Mutating a nanobody against a NUDIX domain-containing protein

The target is a NUDIX domain-containing protein from the Terrabacteria group.

Target sequence: MKKDYRKVYTNMCMVYNENGEILVELRLKGDWPGLTFPGGHIEDGEDPLNAVKREVKEETGLTISDVEFVDEFVWCNDEKNEYDIALLYRTKNYHGKLESSPEGPVFFVKVSEVNQHPFSTDFDKVLELMLSKPSKLHF

Starting nanobody, numbered sequentially rather than by an antibody scheme: EVQLVESGGGLVQPGGSLTLSCAASGFTFSLRDMAWYRQAPGKKRELVAFITRRGDTNYMDSVKGRFTISRDNAKNSVYLQMNSLRAEDTAVYYCAAILEEPRTLSWGQGTLVTVSS

Computed backbone of the complex, before any changes:
């Protein structure tokens, strides 16, 4: 048991469309380079829903709405004595013009074609969660 | 029709240099972000360098300081200057463009770079 590990809260958002395409970012740098969802750290005192909207706008240029919480995904980082707790969101409601940041390209990819790109750590597991919780989609 | 044609690959000794070129056609080059990917035998394709339409650049950590991406909008071309080459840089190098409507990534057929004694 990892006593006294601090919790770092982050978010990730799967923006998707009716054609089975998901918006992804292919990161060049950091601890986890590769294909990932837009997202980042939640700031102190920031509402989690506002945080994910801010991060998606900053990284992709898109304004999103009707954002659905999906689940949490937790990484244990023994090197930093941290739990990284990602709050996972998804939405099909977006507006605006996509623009990549200098950190890497941002683009839509068919879910069936994600394997053409290198994954960030556990991207496949995060994607499975984003896709396998249809109870929110039924409502 | 979008075409991305890479050239400049070849055999080079460790410590050597190569310049890769990519000629682009079939889209408005000056409005698109461009990238170089590579794929070593038995490995997944990885992003090497990225240049935005406005000229901002970024690199994977293992090539930073050795590789330089650049673009020439008048020639519809993107380049990768590779210096201080290492055996681990051996791969097929792909030029890539971020297209619009839909915003997707497209790449060419690739050019082989072999770094060997």

No experiments stand behind these structures and binding outcomes; all are computed predictions.

The first candidate carries R53Y, N58D and L105K. Binder Arg53 forms a salt bridge with target Glu99, Asn58 contacts target Leu28, Lys29 and Pro102, and Leu105 rests on target Phe107. The predicted effect on binding is strongly unfavorable. No reliable pose emerges, so the damage cannot be traced to one mutation.

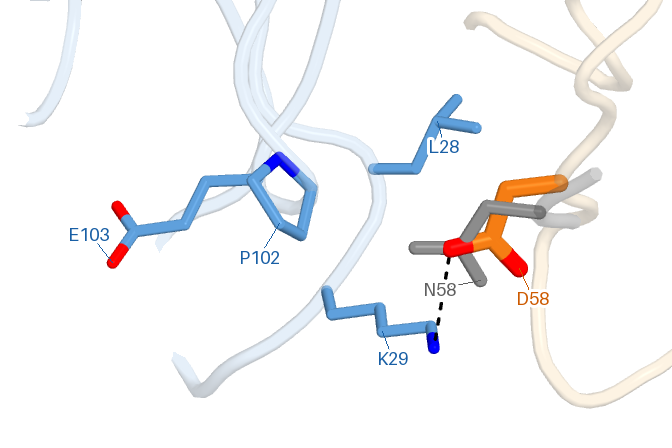
N58D near target Leu28, Lys29 and Pro102, with the old side chain gray, the new one orange and target residues blue. Dashes in these pictures mark polar contacts in a single prediction; the text follows the consensus of the predictions, so the two can differ.

Next come E101S, R103G and T104S in CDR3. Binder Glu101 has no steady partner, Arg103 reaches target Leu98, Ser100, Val106 and Phe107, and Thr104 lies against target Phe108. Predicted binding remains comparable. Ser104 only grazes target Phe108, but Gly103 keeps a backbone-to-backbone hydrogen bond with it, which may matter more than the arginine side chain.

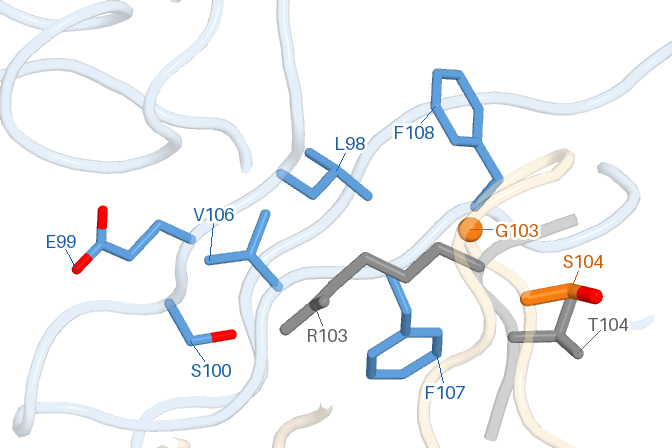
R103G and T104S near target Leu98, Phe107 and Phe108.

D33H and F50N replace binder Asp33, which hydrogen-bonds to target Ser100, and Phe50, which covers target Ser100, Gly104 and Pro105. The modelled hold is far weaker. There is no dependable pose, perhaps because both mutations disturb the fit against the same target loop.

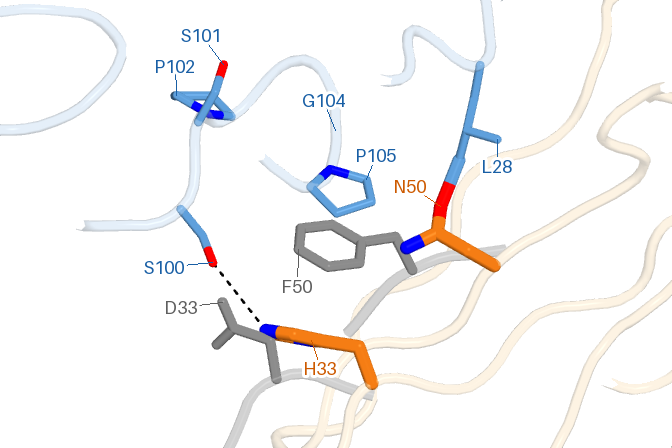
F50N and D33H near target Ser100, Gly104 and Pro105.

R53G and R54G remove the CDR2 arginines that pair with target Glu99. The computed call is neutral. Neither glycine makes steady contact, while binder Arg103 now leans on that glutamate. The salt bridges seem dispensable in this background.

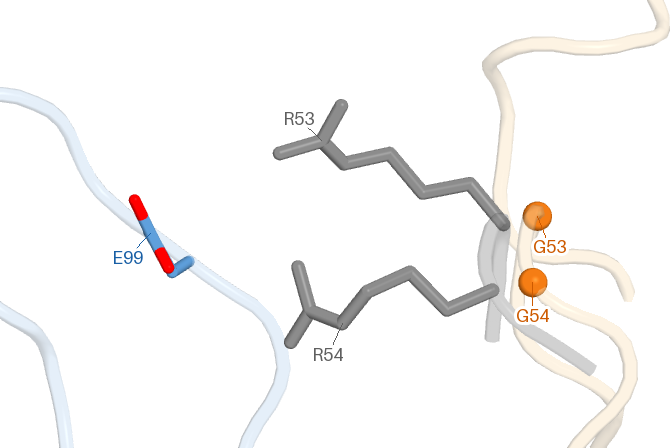
R53G and R54G near target Glu99.

D33N and F50L alter the binder's hydrogen bond to target Ser100 and its aromatic cover over the surrounding loop. Predicted binding deteriorates sharply. Even these mild substitutions leave no trustworthy pose, suggesting that the charge, the ring or both are needed.

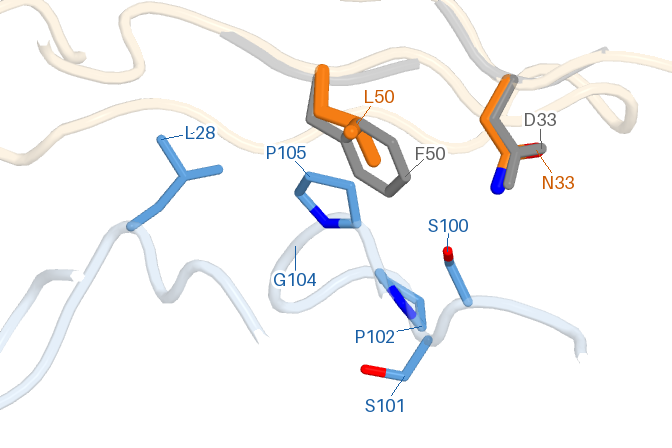
F50L and D33N, laid onto the earlier design's pose, near target Ser100 and Pro105.

R103D and T104R change the binder arginine spanning target Leu98 and Phe107, and the threonine on target Phe108. The predicted hold is stronger, and this candidate becomes the incumbent. Asp103 still touches target Leu98 and keeps the backbone bond to Phe108. Arg104 lies on that ring and forms salt bridges with target Glu21 and Glu113, which plausibly outweigh repulsion from target Lys110. Binder Arg53 trades its salt bridge for a hydrogen bond to the target's Leu98 backbone.

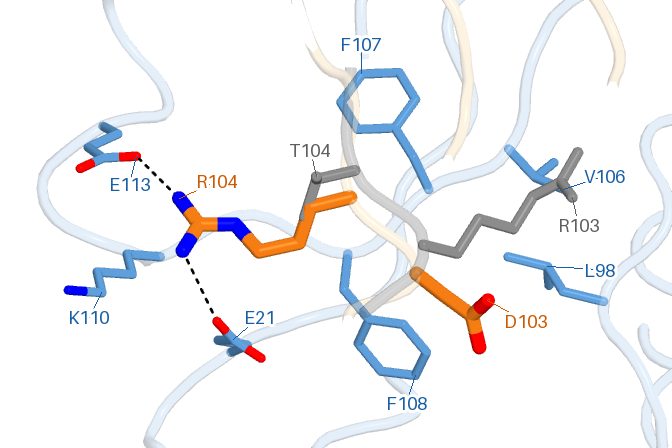
R103D and T104R near target Glu21, Phe108 and Glu113.

T52N, R54G and E101G are made on this incumbent. Binder Thr52 skims target Ser100 through Pro102, Arg54 pairs with target Glu99, and Glu101 has no stable contact. The computed call is unfavorable. None of the new residues engages the target steadily, and binder Asp33 and Arg53 lose hydrogen bonds to its backbone, so the cost may be partly indirect.

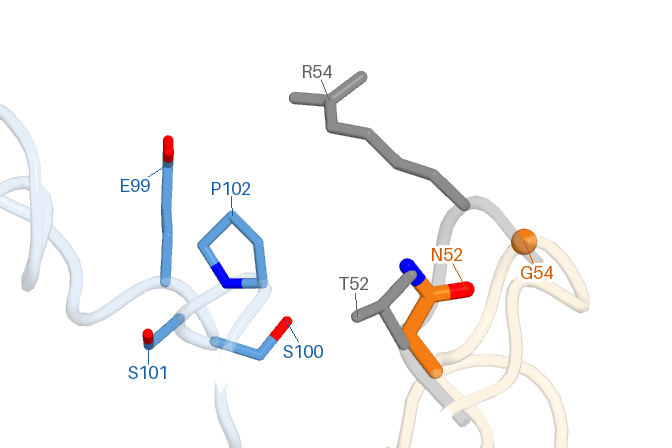
T52N and R54G near target Glu99 through Pro102.

S30R and T52N change binder Ser30, which has no regular partner, and the lightly engaged Thr52. Modelled binding deteriorates. Arg30 finds no partner and Asn52 merely brushes target Ser100. Binder Asp56 leaves target Pro102 and Arg104 loses target Glu113, which could explain the decline.

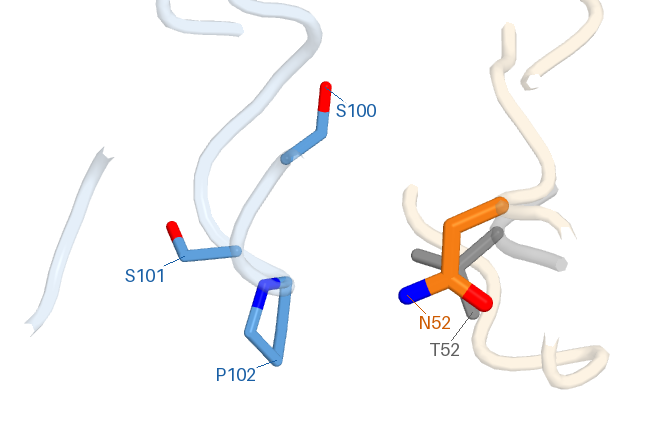
T52N near target Ser100, Ser101 and Pro102.

R54F and D103R replace the binder's partner for target Glu99 and its aspartate on target Leu98. The predicted hold is weaker. Arg103 recovers its original network, but Phe54 makes no lasting contact, and binder Asp33 and Arg53 lose their bonds to the target backbone. A well-connected arginine apparently does not guarantee a better interface.

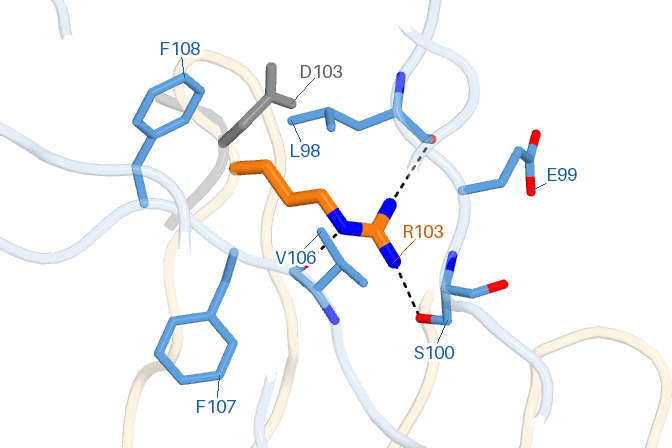
D103R near target Leu98, Ser100, Val106 and Phe107.

R54K and R104P swap the binder arginines facing target Glu99 and target Glu21 and Glu113, respectively. The computed call is strongly unfavorable. Lys54 preserves its salt bridge, whereas Pro104 keeps only the contact with target Phe108. Proline is the likelier culprit, since it removes the charge and constrains the backbone, though it is not tested alone.

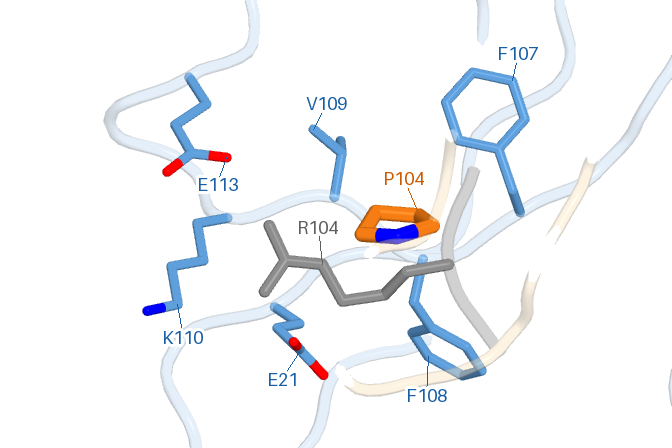
R104P near target Glu21, Phe108 and Glu113.

R53Y and R104E change binder Arg53, which touches target Leu98 and Glu99, and reverse the charge facing target Glu21 and Glu113. Predicted binding deteriorates. Tyr53 hydrogen-bonds to target Glu99, while Glu104 sits near target Glu21, probably turning attraction into repulsion.

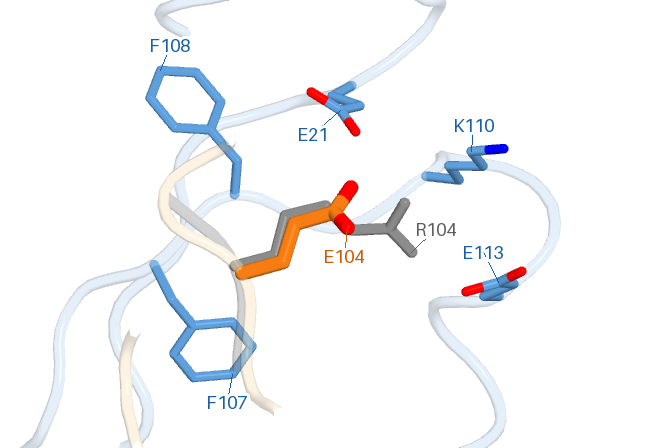
R104E near target Glu21, Lys110 and Glu113.

R54Q and R104Y put neutral residues where binder arginines pair with target Glu99, Glu21 and Glu113. The expected hold is weaker. Gln54 hydrogen-bonds to target Glu99 and Tyr104 to target Glu21, but this seems a poor substitute for charge pairing at one or both sites.

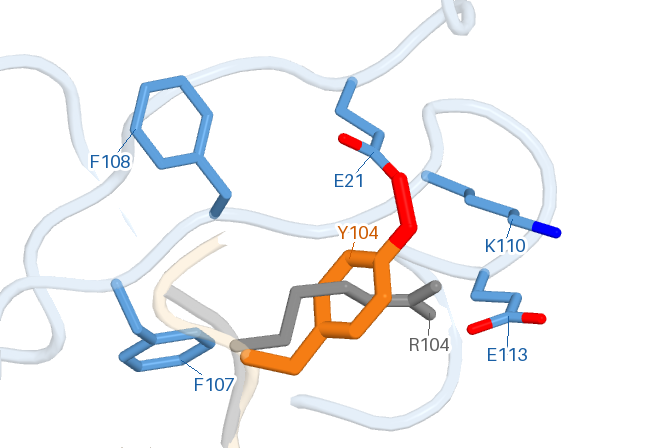
R104Y near target Glu21, Phe108 and Glu113.

F29Y, T52N and D56G come together. Binder Phe29 has no steady contact, Thr52 skims the target's Ser100 loop, and Asp56 rests on target Pro102. The computed call is strongly favorable, making this the incumbent. Asn52 hydrogen-bonds to the backbone of target Ser100, while Tyr29 and Gly56 have no stable partners. Binder Arg32 gains hydrogen bonds to target Ser100 and Val106, and binder Glu100 meets target Lys97, although Asp33 and Arg53 give up their bonds to the target backbone. Since T52N also appears in losing candidates, the gain probably depends on context, perhaps a glycine letting CDR2 settle differently.

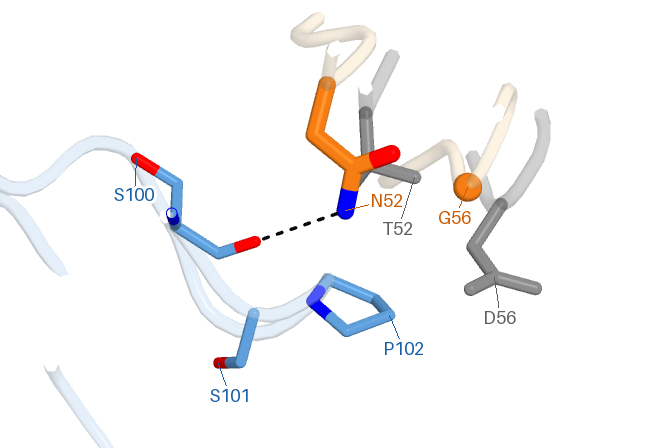
T52N and D56G near target Ser100, Ser101 and Pro102.

On that background come R53G, R54N and I98L. Binder Arg53 grazes target Leu98 and Glu99, Arg54 pairs with that glutamate, and Ile98 sits against target Phe107. Predicted binding deteriorates. The new leucine touches target Pro105 and Phe107, but Gly53 and Asn54 disengage. The salt bridge may matter more here than in the starting design, or leucine may fit less well.

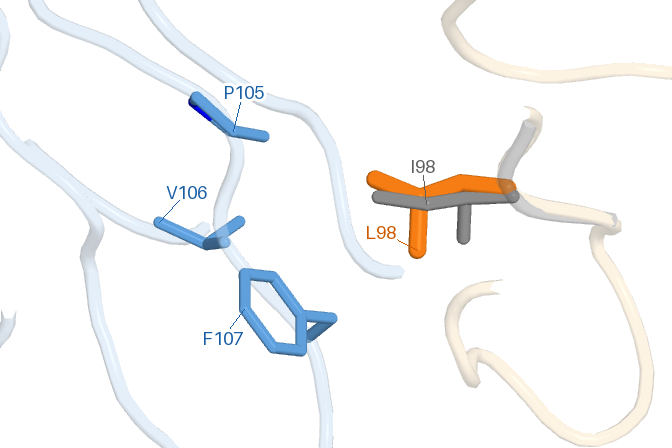
I98L near target Pro105, Val106 and Phe107.

R32M, R54S and Y59F affect binder Arg32 on target Leu98, Ser100 and Val106, Arg54 on target Glu99, and Tyr59, whose backbone bonds to target Lys29. The modelled hold is weaker. Met32 and Ser54 lose contact, Phe59 just brushes target Leu28, and binder Asp61 loses its salt bridge with target Lys29. Any of these polar losses could contribute.

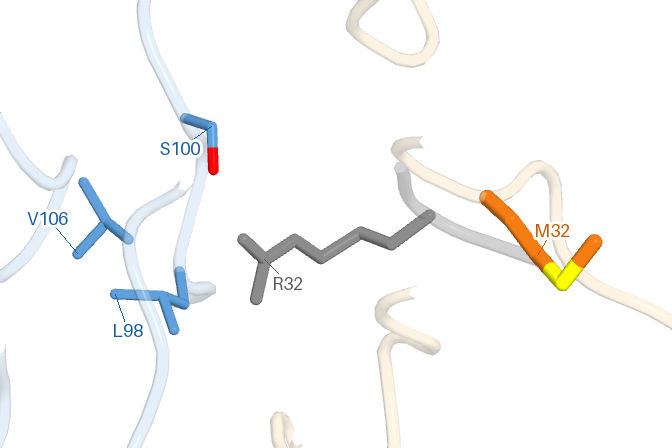
R32M near target Leu98, Ser100 and Val106.

R32L, N58T and Y59R revisit binder Arg32 and Tyr59, along with Asn58, which touches target Leu28 and bonds to the backbone of target Pro102. The predicted effect is unfavorable. Leu32 disengages, Thr58 keeps only target Leu28, and Arg59 hardly reaches the target. Lost hydrogen bonds are a likely cause.

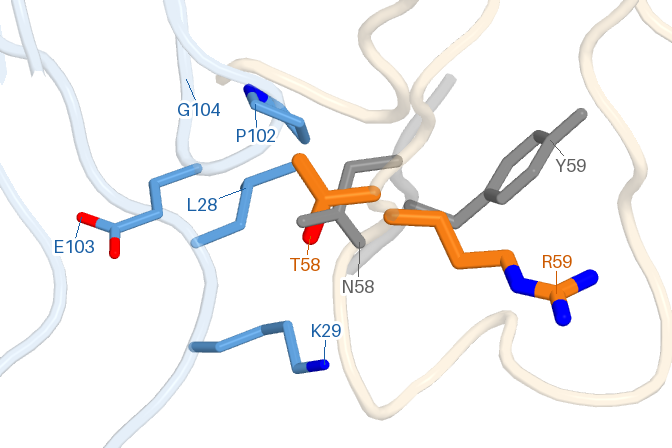
N58T and Y59R near target Leu28, Lys29 and Pro102.

D33L, N58Q and D103R replace binder Asp33 on target Ser100, Asn58 on target Leu28 and Pro102, and Asp103 on target Leu98 and Phe108. Computed binding deteriorates severely. No credible pose remains to explain it, though leucine's side chain cannot supply the aspartate's hydrogen bond.

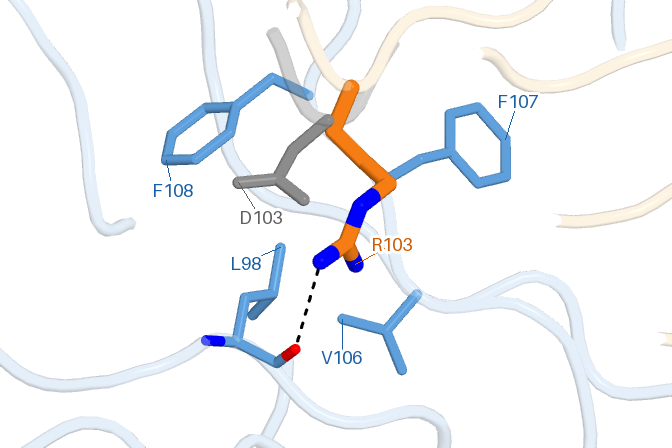
D103R near target Leu98, Phe107 and Phe108.

R32G and I98E remove the binder arginine bonded to target Ser100 and Val106 and the isoleucine on target Phe107. The predicted hold is much weaker. Gly32 makes no steady contact and Glu98 only skims the surface. Placing a charge at a hydrophobic patch probably compounds the loss of hydrogen bonds.

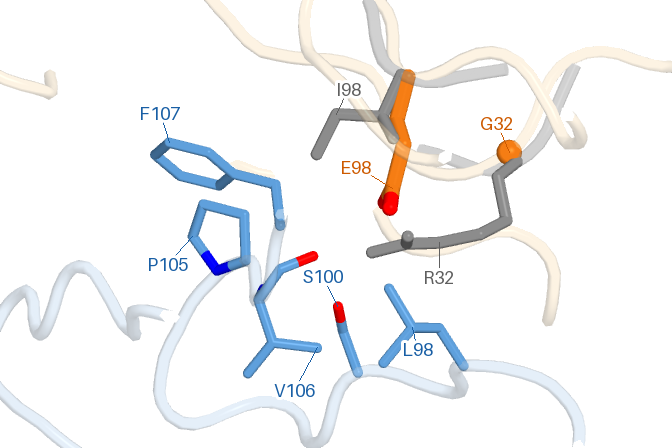
I98E and R32G near target Ser100, Val106 and Phe107.

The best design carries F29Y, T52N, D56G, R103D and T104R, and is predicted to bind far better than the start.

Its sequence: EVQLVESGGGLVQPGGSLTLSCAASGFTYSLRDMAWYRQAPGKKRELVAFINRRGGTNYMDSVKGRFTISRDNAKNSVYLQMNSLRAEDTAVYYCAAILEEPDRLSWGQGTLVTVSS

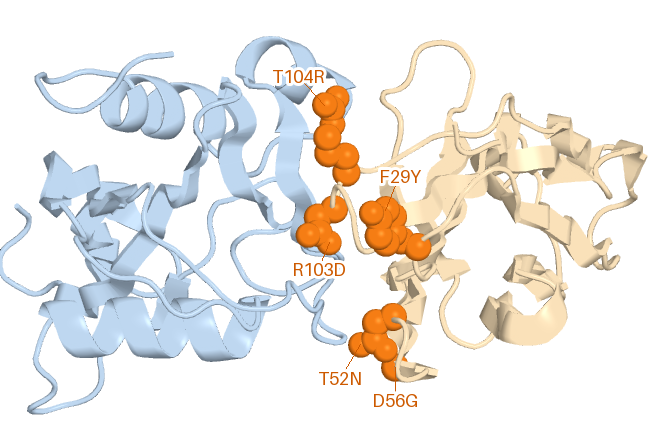
The whole final complex, with the target pale blue, the binder pale orange and side chains that differ from the start as orange spheres.

The predictions favor a binder that grips the target's loop around Ser100 with hydrogen-bonding Arg32, Asp33 and Asn52 beside aromatic Phe50, with Asn58 bonding to the backbone of target Pro102. Asn52 is favored only in the company of Tyr29 and Gly56. In CDR3, they favor a backbone bond from position 103 to target Phe108, which needs no large side chain, and arginine at 104 facing target Glu21. Hydrophobic binder residues at 98 and 105 cover target Phe107, while the untested framework residues Tyr37, Leu47 and Trp107 add packing. Binder Arg54 opposite target Glu99 looks worth keeping, although the starting design tolerates its loss.

The predictions disfavor replacing binder Arg32, Asp33, Phe50 or Asn58, putting charges at 98 or 105, and using proline, glutamate or tyrosine at 104. Every candidate combines mutations, so these preferences for individual positions remain inferences.